Q: A lone cysteine sits among the arginines of this site on a HEAT repeat domain-containing protein from Poribacteria bacterium. The target sequence is: MDPEIGSRIRELCDQNTVTRRRAVASLRHFGSTARRAVSALIDAMRDEDEQVRIGAAVALVSIDEGVAQIAMPRLMEGSGSRDAGLRTAAKAALRRLRA

The starting binder is an antibody Fv: VH: EVQLVESGGGLIQPGGSLRLSCVVSGFDIDFNMMSWIRQAPGKGLEWVSVINNQGKTKYADSVKGRFTISRDSSQNTLYLQMNSLRAEDTAVYYCARGIPLGDAWGQGTLVTVSS VL: DIQMTQSPSPLSASVGDRVTITCQASQDIKTFLNWYQQKPGKAPKLLIHDAKYLQAGVPSRFSGSGSGTDFTFTISSLQPEDIATYYCQQFRRELVTFGGGTKVEIK

In silico complex, binder last:
């Protein structure tokens, strides 16, 4: 496994919100090569921070569509977000799951 | 295939100590949140402790100061060190991956604290 | 810490009956609530996550609803294999807590 992926997984539990946001975004970018992050991303969907929470759901869709149905609640939340970037990403992810 | 196997339970007197082990396979313990959950005979489920991806721990108030959760990455094993055991600690102890996911539980190990 | 109050306990019903179990949280937990089924001698099995989303392979007779503090779990037509104890579990915070359980029996 890429050591960078392991570091990003550990950062999902960092006390610093910006660190968690960056970790989620990085894991999304790795796509299916970050399949080991699935369990940690599922836990991140309960994060206090909206960007972490919804971003984790979007990342799950990019990483493994086979388990990404568990992300549906957070993707529905994201599709109603006041953050336009999160709304767009969540809606795109929902379309991929429903296709 | 994901497996979690608890061991180390048994009969112990009040005030005694036990260490429970949970050997996992099919995933890396360092990259998963891991929990201990217990169930007293005929009673409900009680969360005991969790260790997160960075190794930070949390405990139920009923066990704080007496129980310690830890892991050994090289052996892919989760531990629960239980000190100053009391009769109310009598339970089946489960290890589980990823609460809230809760999709992978061991079959449990029985701890009985009795004179 | 968040207390979960579950009712009824126990519950007796006939095959084919609609069974309803409720769970009340002491604080707003949004939809961060799971339902588990536990059969004697077995570890709990996750049936429903996030209040209403069924796990893969779980029969459609099981359903959940609610948000905030009040949650409902329903078996639309009770089957003999549904004899078990059912638990709600909040996961809003790291201090996860379970309801007291509802033992469902066939009368």
């Amino acid at each position: 496994m890429d050591p960078e992926i392991g570091s990003r997984i550990r950062e999902l539990c960092d006390q610093n919100t910006v660190t968690r946001r960056r970790a989620v975004a990085s894991l999304r970018h790795f796509g299916s090569t970050a399949r080991r992050a699935v369990s940690a991303l599922i836990d991140a969907m309960r994060d206090e921070d909206e960007q972490v929470r919804i971003g984790a759901a979007v990342a799950l869709v990019s990483i493994d569509e086979g388990v990404a149905q568990i992300a549906m609640p957070r993707l529905m939340e994201g599709s109603g977000s006041r953050d336009a970037g999160l709304r767009t990403a969540a809606k795109a992810a929902l379309r991929r799951l429903r296709a | 295939e994901v497996q979690l196997v608890e061991s180390g339970g048994g009969l112990i007197q009040p005030g005694g100590s036990l260490r429970l082990s949970c050997v996992v396979s099919g995933f890396d313990i360092d990259f998963n949140m891991m929990s201990w959950i217990r169930q007293a005979p005929g009673k409900g489920l009680e969360w005991v402790s969790v260790i997160n991806n960075q190794g930070k721990t949390k405990y139920a108030d009923s066990v704080k100061g007496r129980f310690t959760i830890s892991r050994d990455s090289s052996q892919n094993t989760l531990y629960l060190q239980m000190n100053s055991l009391r009769a109310e600690d009598t339970a089946v102890y489960y290890c589980a991956r990823g609460i809230p996911l809760g999709d992978a539980w061991g079959q449990g190990t029985l701890v009985t604290v009795s004179s | 810490d968040i207390q979960m109050t579950q009712s009824p306990s126990p519950l007796s019903a006939s095959v084919g009956d609609r069974v309803t179990i409720t769970c009340q949280a002491s604080q707003d937990i949004k939809t961060f609530l799971n339902w588990y089924q536990q059969k004697p001698g077995k570890a709990p099995k996750l049936l429903i996550h996030d209040a209403k989303y069924l796990q893969a392979g779980v029969p459609s007779r099981f359903s959940g609803s609610g948000s905030g503090t009040d949650f409902t779990f329903t078996i639309s037509s009770l089957q003999p294999e549904d004899i078990a104890t059912y638990y709600c579990q909040q996961f809003r915070r790291e201090l996860v807590t379970f309801g007291g359980g509802t033992k469902v029996e066939i009368k």

What are its mutants judged on?

A: Every structure and binding verdict here comes from computation, not experiment. Each mutant is made from and compared with the incumbent, the best design so far. Numbering is sequential along each chain. Binder residues are marked heavy-chain or light-chain; the rest are the target's.

Q: What's the likely effect of heavy-chain proline 100 to tryptophan?

A: This CDR-H3 proline rests against Arg46. A large gain in binding is predicted, and the mutant becomes the incumbent. Tryptophan contacts Ile42 and Ile70, while its backbone and that of heavy-chain Ile99 hydrogen-bond to Asp43. The broad ring probably covers a hydrophobic patch beyond proline's reach.

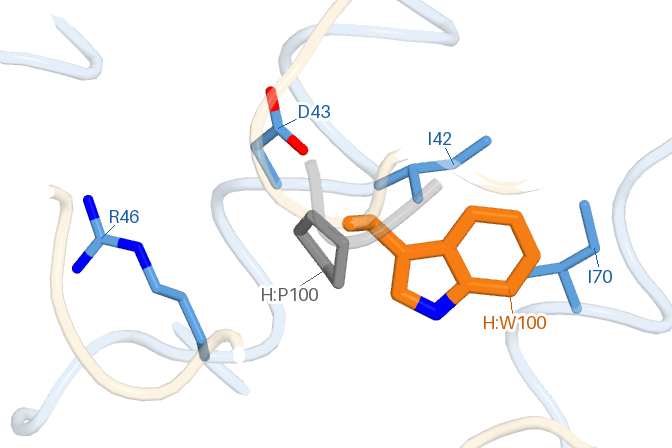
Heavy-chain proline 100 (gray) to tryptophan (orange), with target Ile42, Asp43, Arg46 and Ile70 (blue). Each close-up shows one of several predicted models, with close polar atoms joined by dashes; some don't hold up in repeat predictions, and the text doesn't count them.

Q: How does heavy-chain phenylalanine 31 to lysine compare with the incumbent?

A: The CDR-H1 ring lies on Met1, Gly6 and Ile9. The mutant is predicted to bind far more weakly. Its pose is too uncertain to interpret, but a positive charge plausibly suits neither that nonpolar surface nor the nearby arginines.

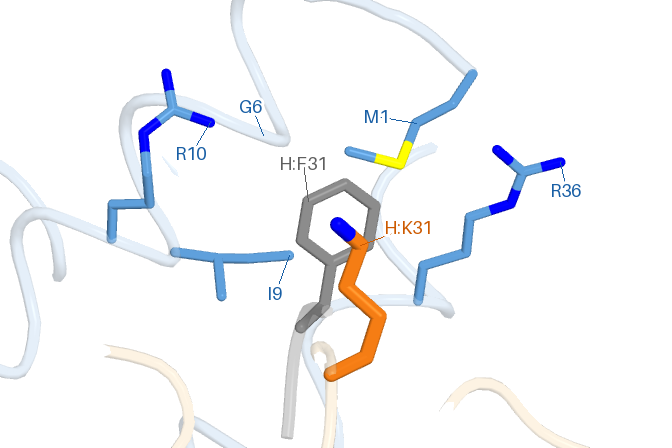
Heavy-chain phenylalanine 31 to lysine, with target Met1, Gly6, Ile9, Arg10 and Arg36.

Q: Does affinity improve with heavy-chain asparagine 53 to valine, heavy-chain glutamine 54 to aspartate and light-chain histidine 49 to asparagine?

A: In CDR-H2, the asparagine hydrogen-bonds to Ile9's backbone, and the glutamine to Asp14 and Arg10's backbone. The framework histidine contacts Ile70 and Pro73. Predicted affinity drops. Valine meets Ile9, Arg10 and Cys13, but those hydrogen bonds disappear and light-chain Asn49 only grazes the target. Any of these losses could contribute.

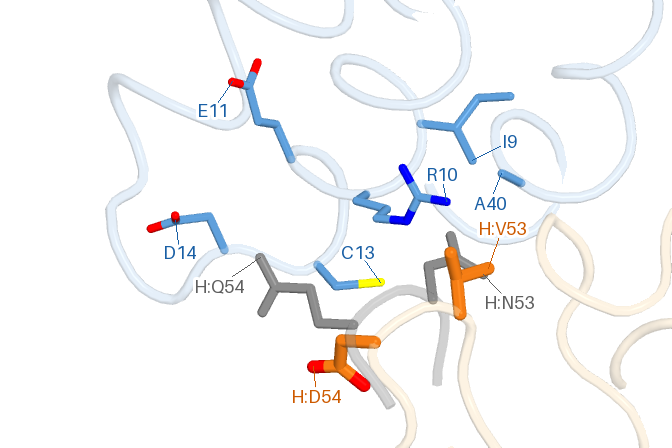
Heavy-chain asparagine 53 to valine and glutamine 54 to aspartate, with target Ile9, Arg10, Cys13 and Asp14.

Q: Is combining heavy-chain asparagine 53 to tryptophan, heavy-chain isoleucine 99 to histidine and light-chain phenylalanine 91 to tryptophan an upgrade or a downgrade?

A: The asparagine touches Ile9 and Cys13, the isoleucine Asp43 and Arg46, and the phenylalanine Arg46. It is a large predicted downgrade. Both tryptophans find contacts, but histidine holds none steadily, and heavy-chain Phe31 leaves Gly6 and Ile9. Added bulk may disturb the fit, though no single mutation can be blamed.

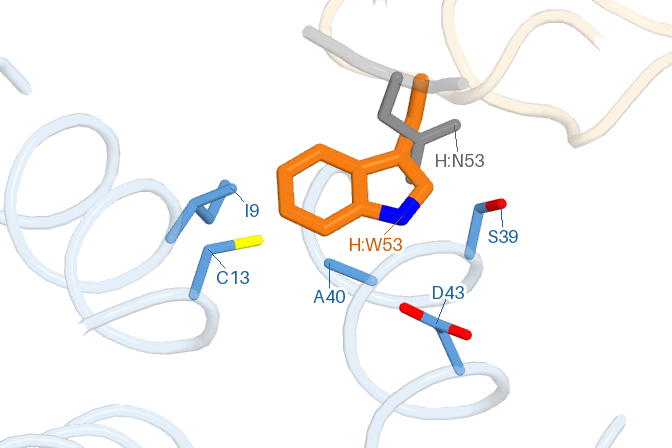
Heavy-chain asparagine 53 to tryptophan, old binder overlaid on the new pose, with target Ile9, Cys13, Ser39 and Ala40.

Q: How would light-chain phenylalanine 32 to tyrosine, aspartate 50 to glutamine and arginine 92 to proline together change engagement?

A: The phenylalanine contacts Arg46 and Arg74, the aspartate pairs with Arg74, and the arginine hydrogen-bonds to Arg46's backbone. Modelled engagement weakens sharply. Tyrosine keeps only Arg46, glutamine replaces the salt bridge with a hydrogen bond, and proline loses the backbone bond. A looser hold on both target arginines may be responsible.

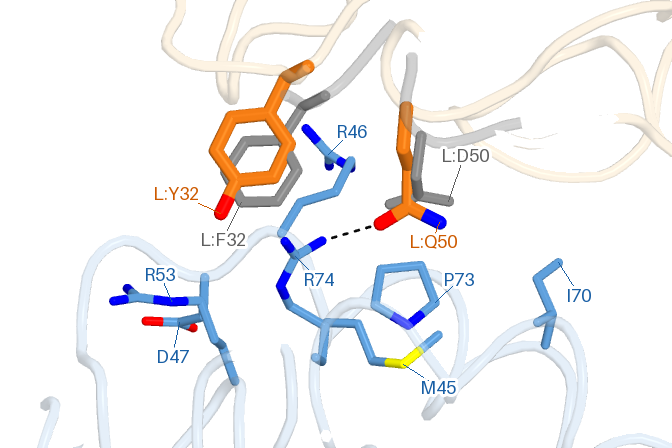
Light-chain phenylalanine 32 to tyrosine and aspartate 50 to glutamine, with target Arg46, Pro73 and Arg74.

Q: What should follow from heavy-chain asparagine 32 to glycine?

A: This CDR-H1 residue hydrogen-bonds to Ser39. No real change is predicted, so the incumbent stays. Glycine hardly reaches Ser39, and heavy-chain Arg97 also loses its bond there, suggesting that these bonds contribute little.

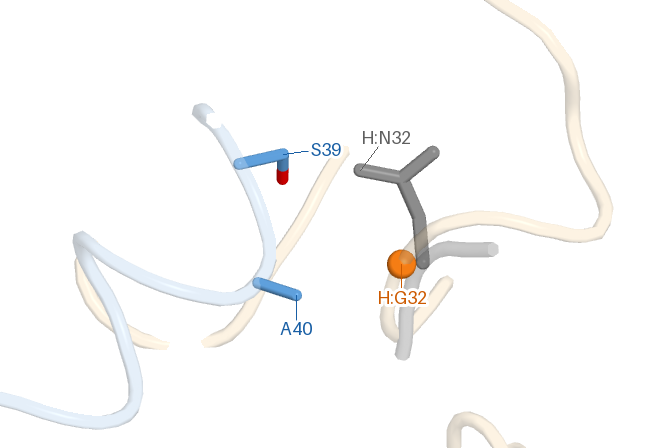
Heavy-chain asparagine 32 to glycine, with target Ser39 and Ala40.

Q: How does binding compare after heavy-chain phenylalanine 31 to aspartate, asparagine 53 to leucine and tryptophan 100 to proline?

A: The first two meet the helix around Ile9, while tryptophan covers Ile42 and Ile70. Computed binding is much weaker. The pose shifts: aspartate pairs with Arg36, leucine meets Ser39, and proline has no stable contact. Removing two aromatic anchors probably outweighs the new salt bridge.

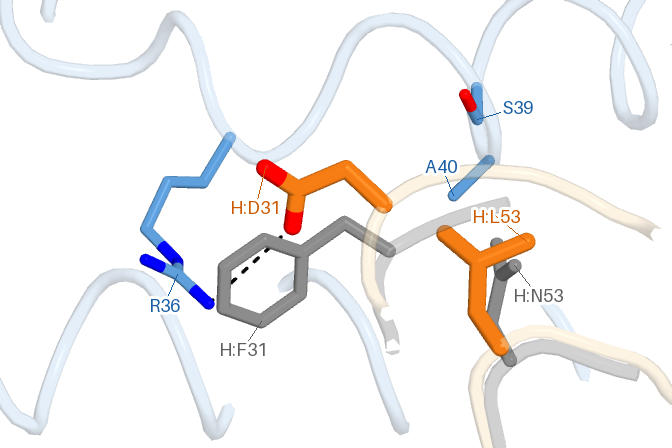
Heavy-chain phenylalanine 31 to aspartate and asparagine 53 to leucine, old binder overlaid on the new pose, with target Arg36 and Ser39.

Q: Does heavy-chain isoleucine 99 to valine improve affinity?

A: Isoleucine leans on Asp43 and Arg46, its backbone bonding to Asp43. Predicted affinity is steady, and isoleucine stays. Valine preserves those contacts, so the extra carbon seems dispensable.

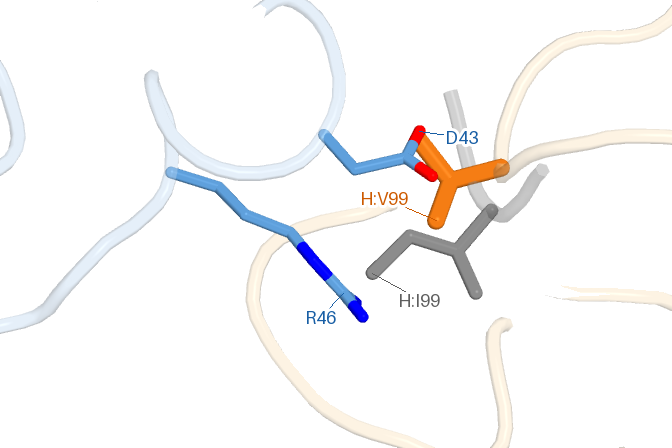
Heavy-chain isoleucine 99 to valine, with target Asp43 and Arg46.

Q: Is heavy-chain methionine 33 to tyrosine an upgrade or a downgrade?

A: This CDR-H1 methionine touches Cys13. The mutant is a predicted upgrade and becomes the incumbent. Tyrosine keeps Cys13 and adds a hydrogen bond to Arg46, probably helping by combining a packing surface with a polar tip.

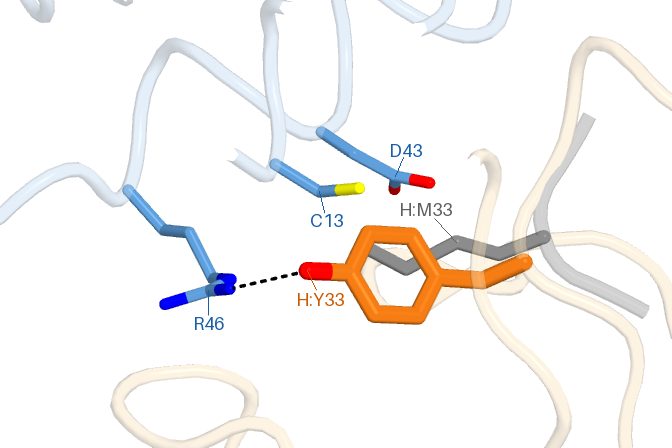
Heavy-chain methionine 33 to tyrosine, with target Cys13, Asp43 and Arg46.

Q: How would light-chain arginine 92 to asparagine change engagement?

A: In this incumbent, the CDR-L3 arginine only brushes Arg46 and Glu48. Modelled engagement is essentially unchanged, and the mutant is set aside. Asparagine also just skims Arg46, consistent with a peripheral position.

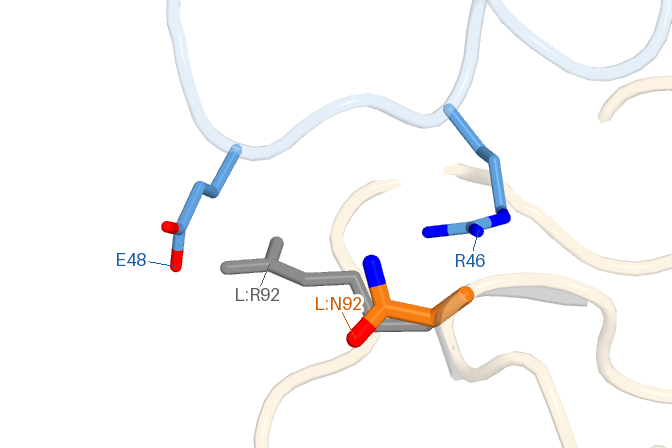
Light-chain arginine 92 to asparagine, with target Arg46 and Glu48.

Q: What's the likely effect of heavy-chain glycine 98 to proline with light-chain phenylalanine 32 to lysine and light-chain tyrosine 53 to phenylalanine?

A: Glycine grazes Asp43, phenylalanine contacts Arg46 and Arg74, and tyrosine covers Met72 and Pro73. A large loss in binding is expected. Proline makes no lasting contact, and the new phenylalanine keeps only Pro73. Lysine bonds to Arg46's backbone but sits near Arg53, so repulsion may compound the lost packing.

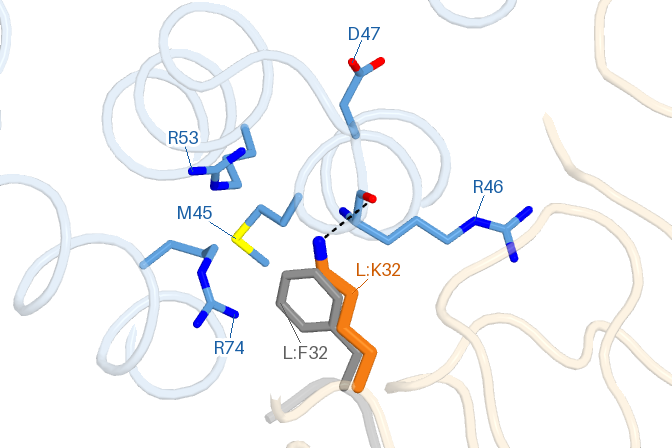
Light-chain phenylalanine 32 to lysine, with target Arg46, Arg53 and Arg74.

Q: How does light-chain phenylalanine 91 to aspartate compare with the incumbent?

A: This CDR-L3 ring rests on Arg46. The mutant is predicted to bind more weakly. Aspartate forms a salt bridge with Arg46, but heavy-chain Tyr33 loses its hydrogen bond there. The charge pair may not repay the cost of shedding water and losing the ring.

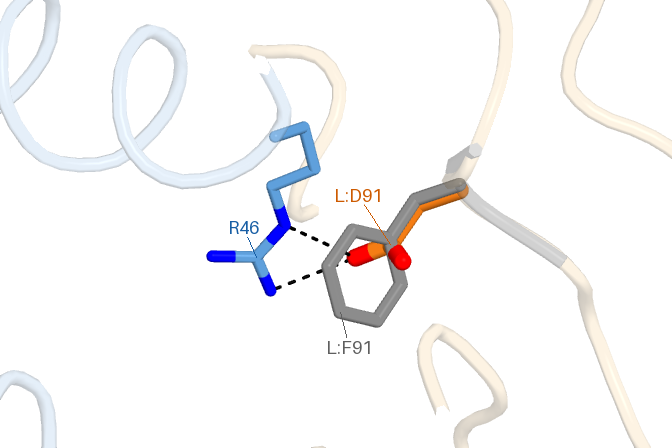
Light-chain phenylalanine 91 to aspartate, with target Arg46.

Q: Does heavy-chain phenylalanine 31 to isoleucine improve affinity?

A: The ring now touches Met1, Gly6, Ile9 and Arg36. Computed affinity holds steady, and phenylalanine remains. Isoleucine contacts Met1, Ile9 and Arg10. Given the lysine result, hydrophobicity seems to matter more here than aromaticity.

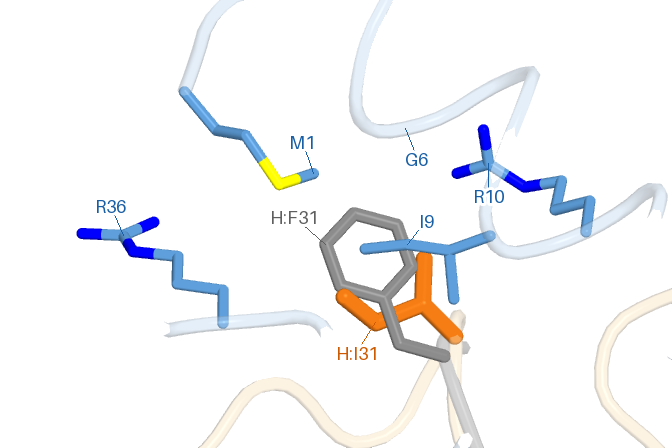
Heavy-chain phenylalanine 31 to isoleucine, with target Met1, Gly6, Ile9, Arg10 and Arg36.

Q: Is heavy-chain asparagine 53 to aspartate an upgrade or a downgrade?

A: Asparagine bonds to Ile9's backbone and lies against Arg10 and Cys13. The prediction is a steep downgrade. No reliable pose emerges, but a negative charge may be poorly tolerated against a backbone carbonyl.

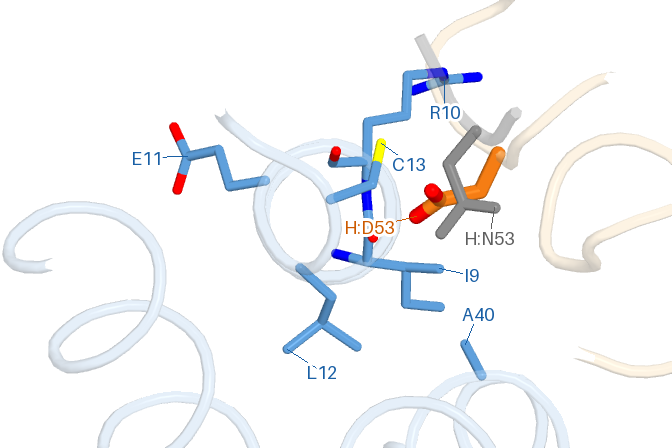
Heavy-chain asparagine 53 to aspartate, overlaid on the earlier design's pose, with target Ile9, Arg10 and Cys13.

Q: How would heavy-chain asparagine 53 to proline, heavy-chain isoleucine 99 to serine and light-chain arginine 92 to asparagine change engagement?

A: The original asparagine bonds to Ile9's backbone, isoleucine contacts Asp43 and Arg46, and arginine skims Arg46 and Glu48. Predicted engagement strengthens, making this the incumbent. Proline fits against Ile9, Arg10 and Cys13, serine hydrogen-bonds to Asp43 and Arg46, and heavy-chain Trp100 now bonds to the backbones of Ile42 and Asp43. Light-chain Asn92 has no steady contact and is neutral alone, so the heavy-chain pair probably drives the gain, in unknown shares.

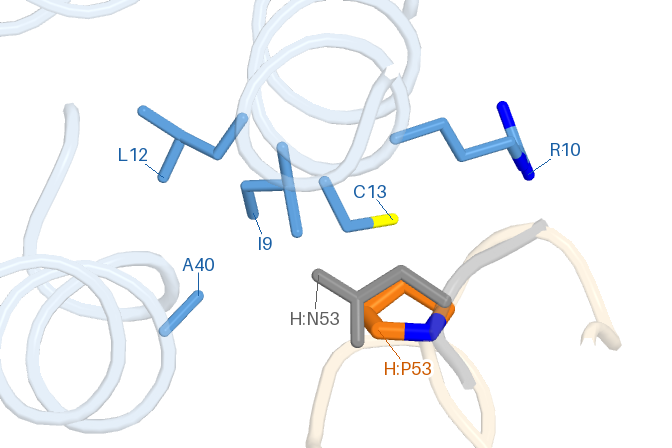
Heavy-chain asparagine 53 to proline, with target Ile9, Arg10 and Cys13.

Q: What's the likely effect of heavy-chain serine 99 to tyrosine?

A: Serine's hydroxyl links Asp43 and Arg46. A large loss in binding is predicted. Tyrosine retains only the backbone bond to Asp43, and heavy-chain Trp100 loses its hold on Ile42. The ring is probably too big for this spot.

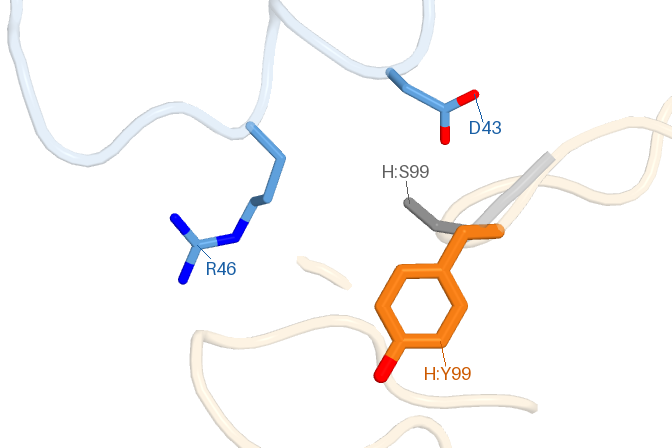
Heavy-chain serine 99 to tyrosine, with target Asp43 and Arg46.

Q: Which design is best overall?

A: It carries heavy-chain Tyr33, Pro53, Ser99 and Trp100 with light-chain Asn92. It is predicted to bind far better than the start, with a confidently modelled interface. Its sequence is: VH: EVQLVESGGGLIQPGGSLRLSCVVSGFDIDFNYMSWIRQAPGKGLEWVSVINPQGKTKYADSVKGRFTISRDSSQNTLYLQMNSLRAEDTAVYYCARGSWLGDAWGQGTLVTVSS VL: DIQMTQSPSPLSASVGDRVTITCQASQDIKTFLNWYQQKPGKAPKLLIHDAKYLQAGVPSRFSGSGSGTDFTFTISSLQPEDIATYYCQQFNRELVTFGGGTKVEIK

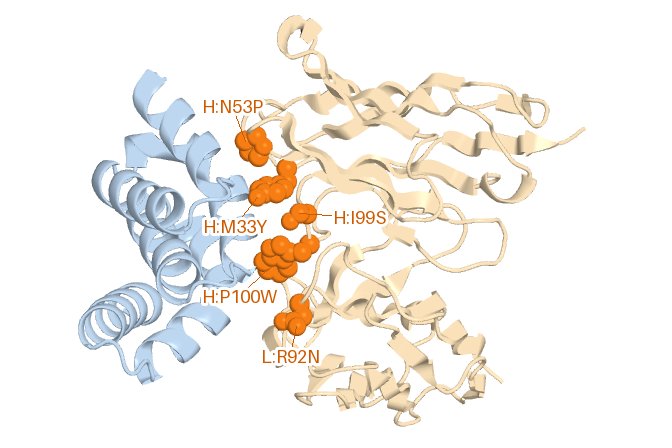
The final complex, target pale blue and binder pale orange, with side chains that differ from the start as orange spheres.

Q: What does this target want from a binder?

A: The predictions favor tryptophan at heavy-chain 100 against Ile42 and its neighbors, beside a compact residue at heavy-chain 99 facing Asp43 and Arg46. Around Ile9 and Cys13, they favor a hydrophobic side chain at heavy-chain 31, tyrosine at heavy-chain 33 and a compact, neutral residue such as proline at heavy-chain 53. They also favor keeping light-chain Phe91 on Arg46 and, judging only from combined mutations, light-chain Phe32 and Asp50 on Arg74. Heavy-chain 32 and light-chain 92 appear less important.

They disfavor charge at heavy-chain 31 or 53 and bulky rings at heavy-chain 99. Although the site is rich in arginine, every mutant that adds an aspartate fares worse, even when a new salt bridge forms.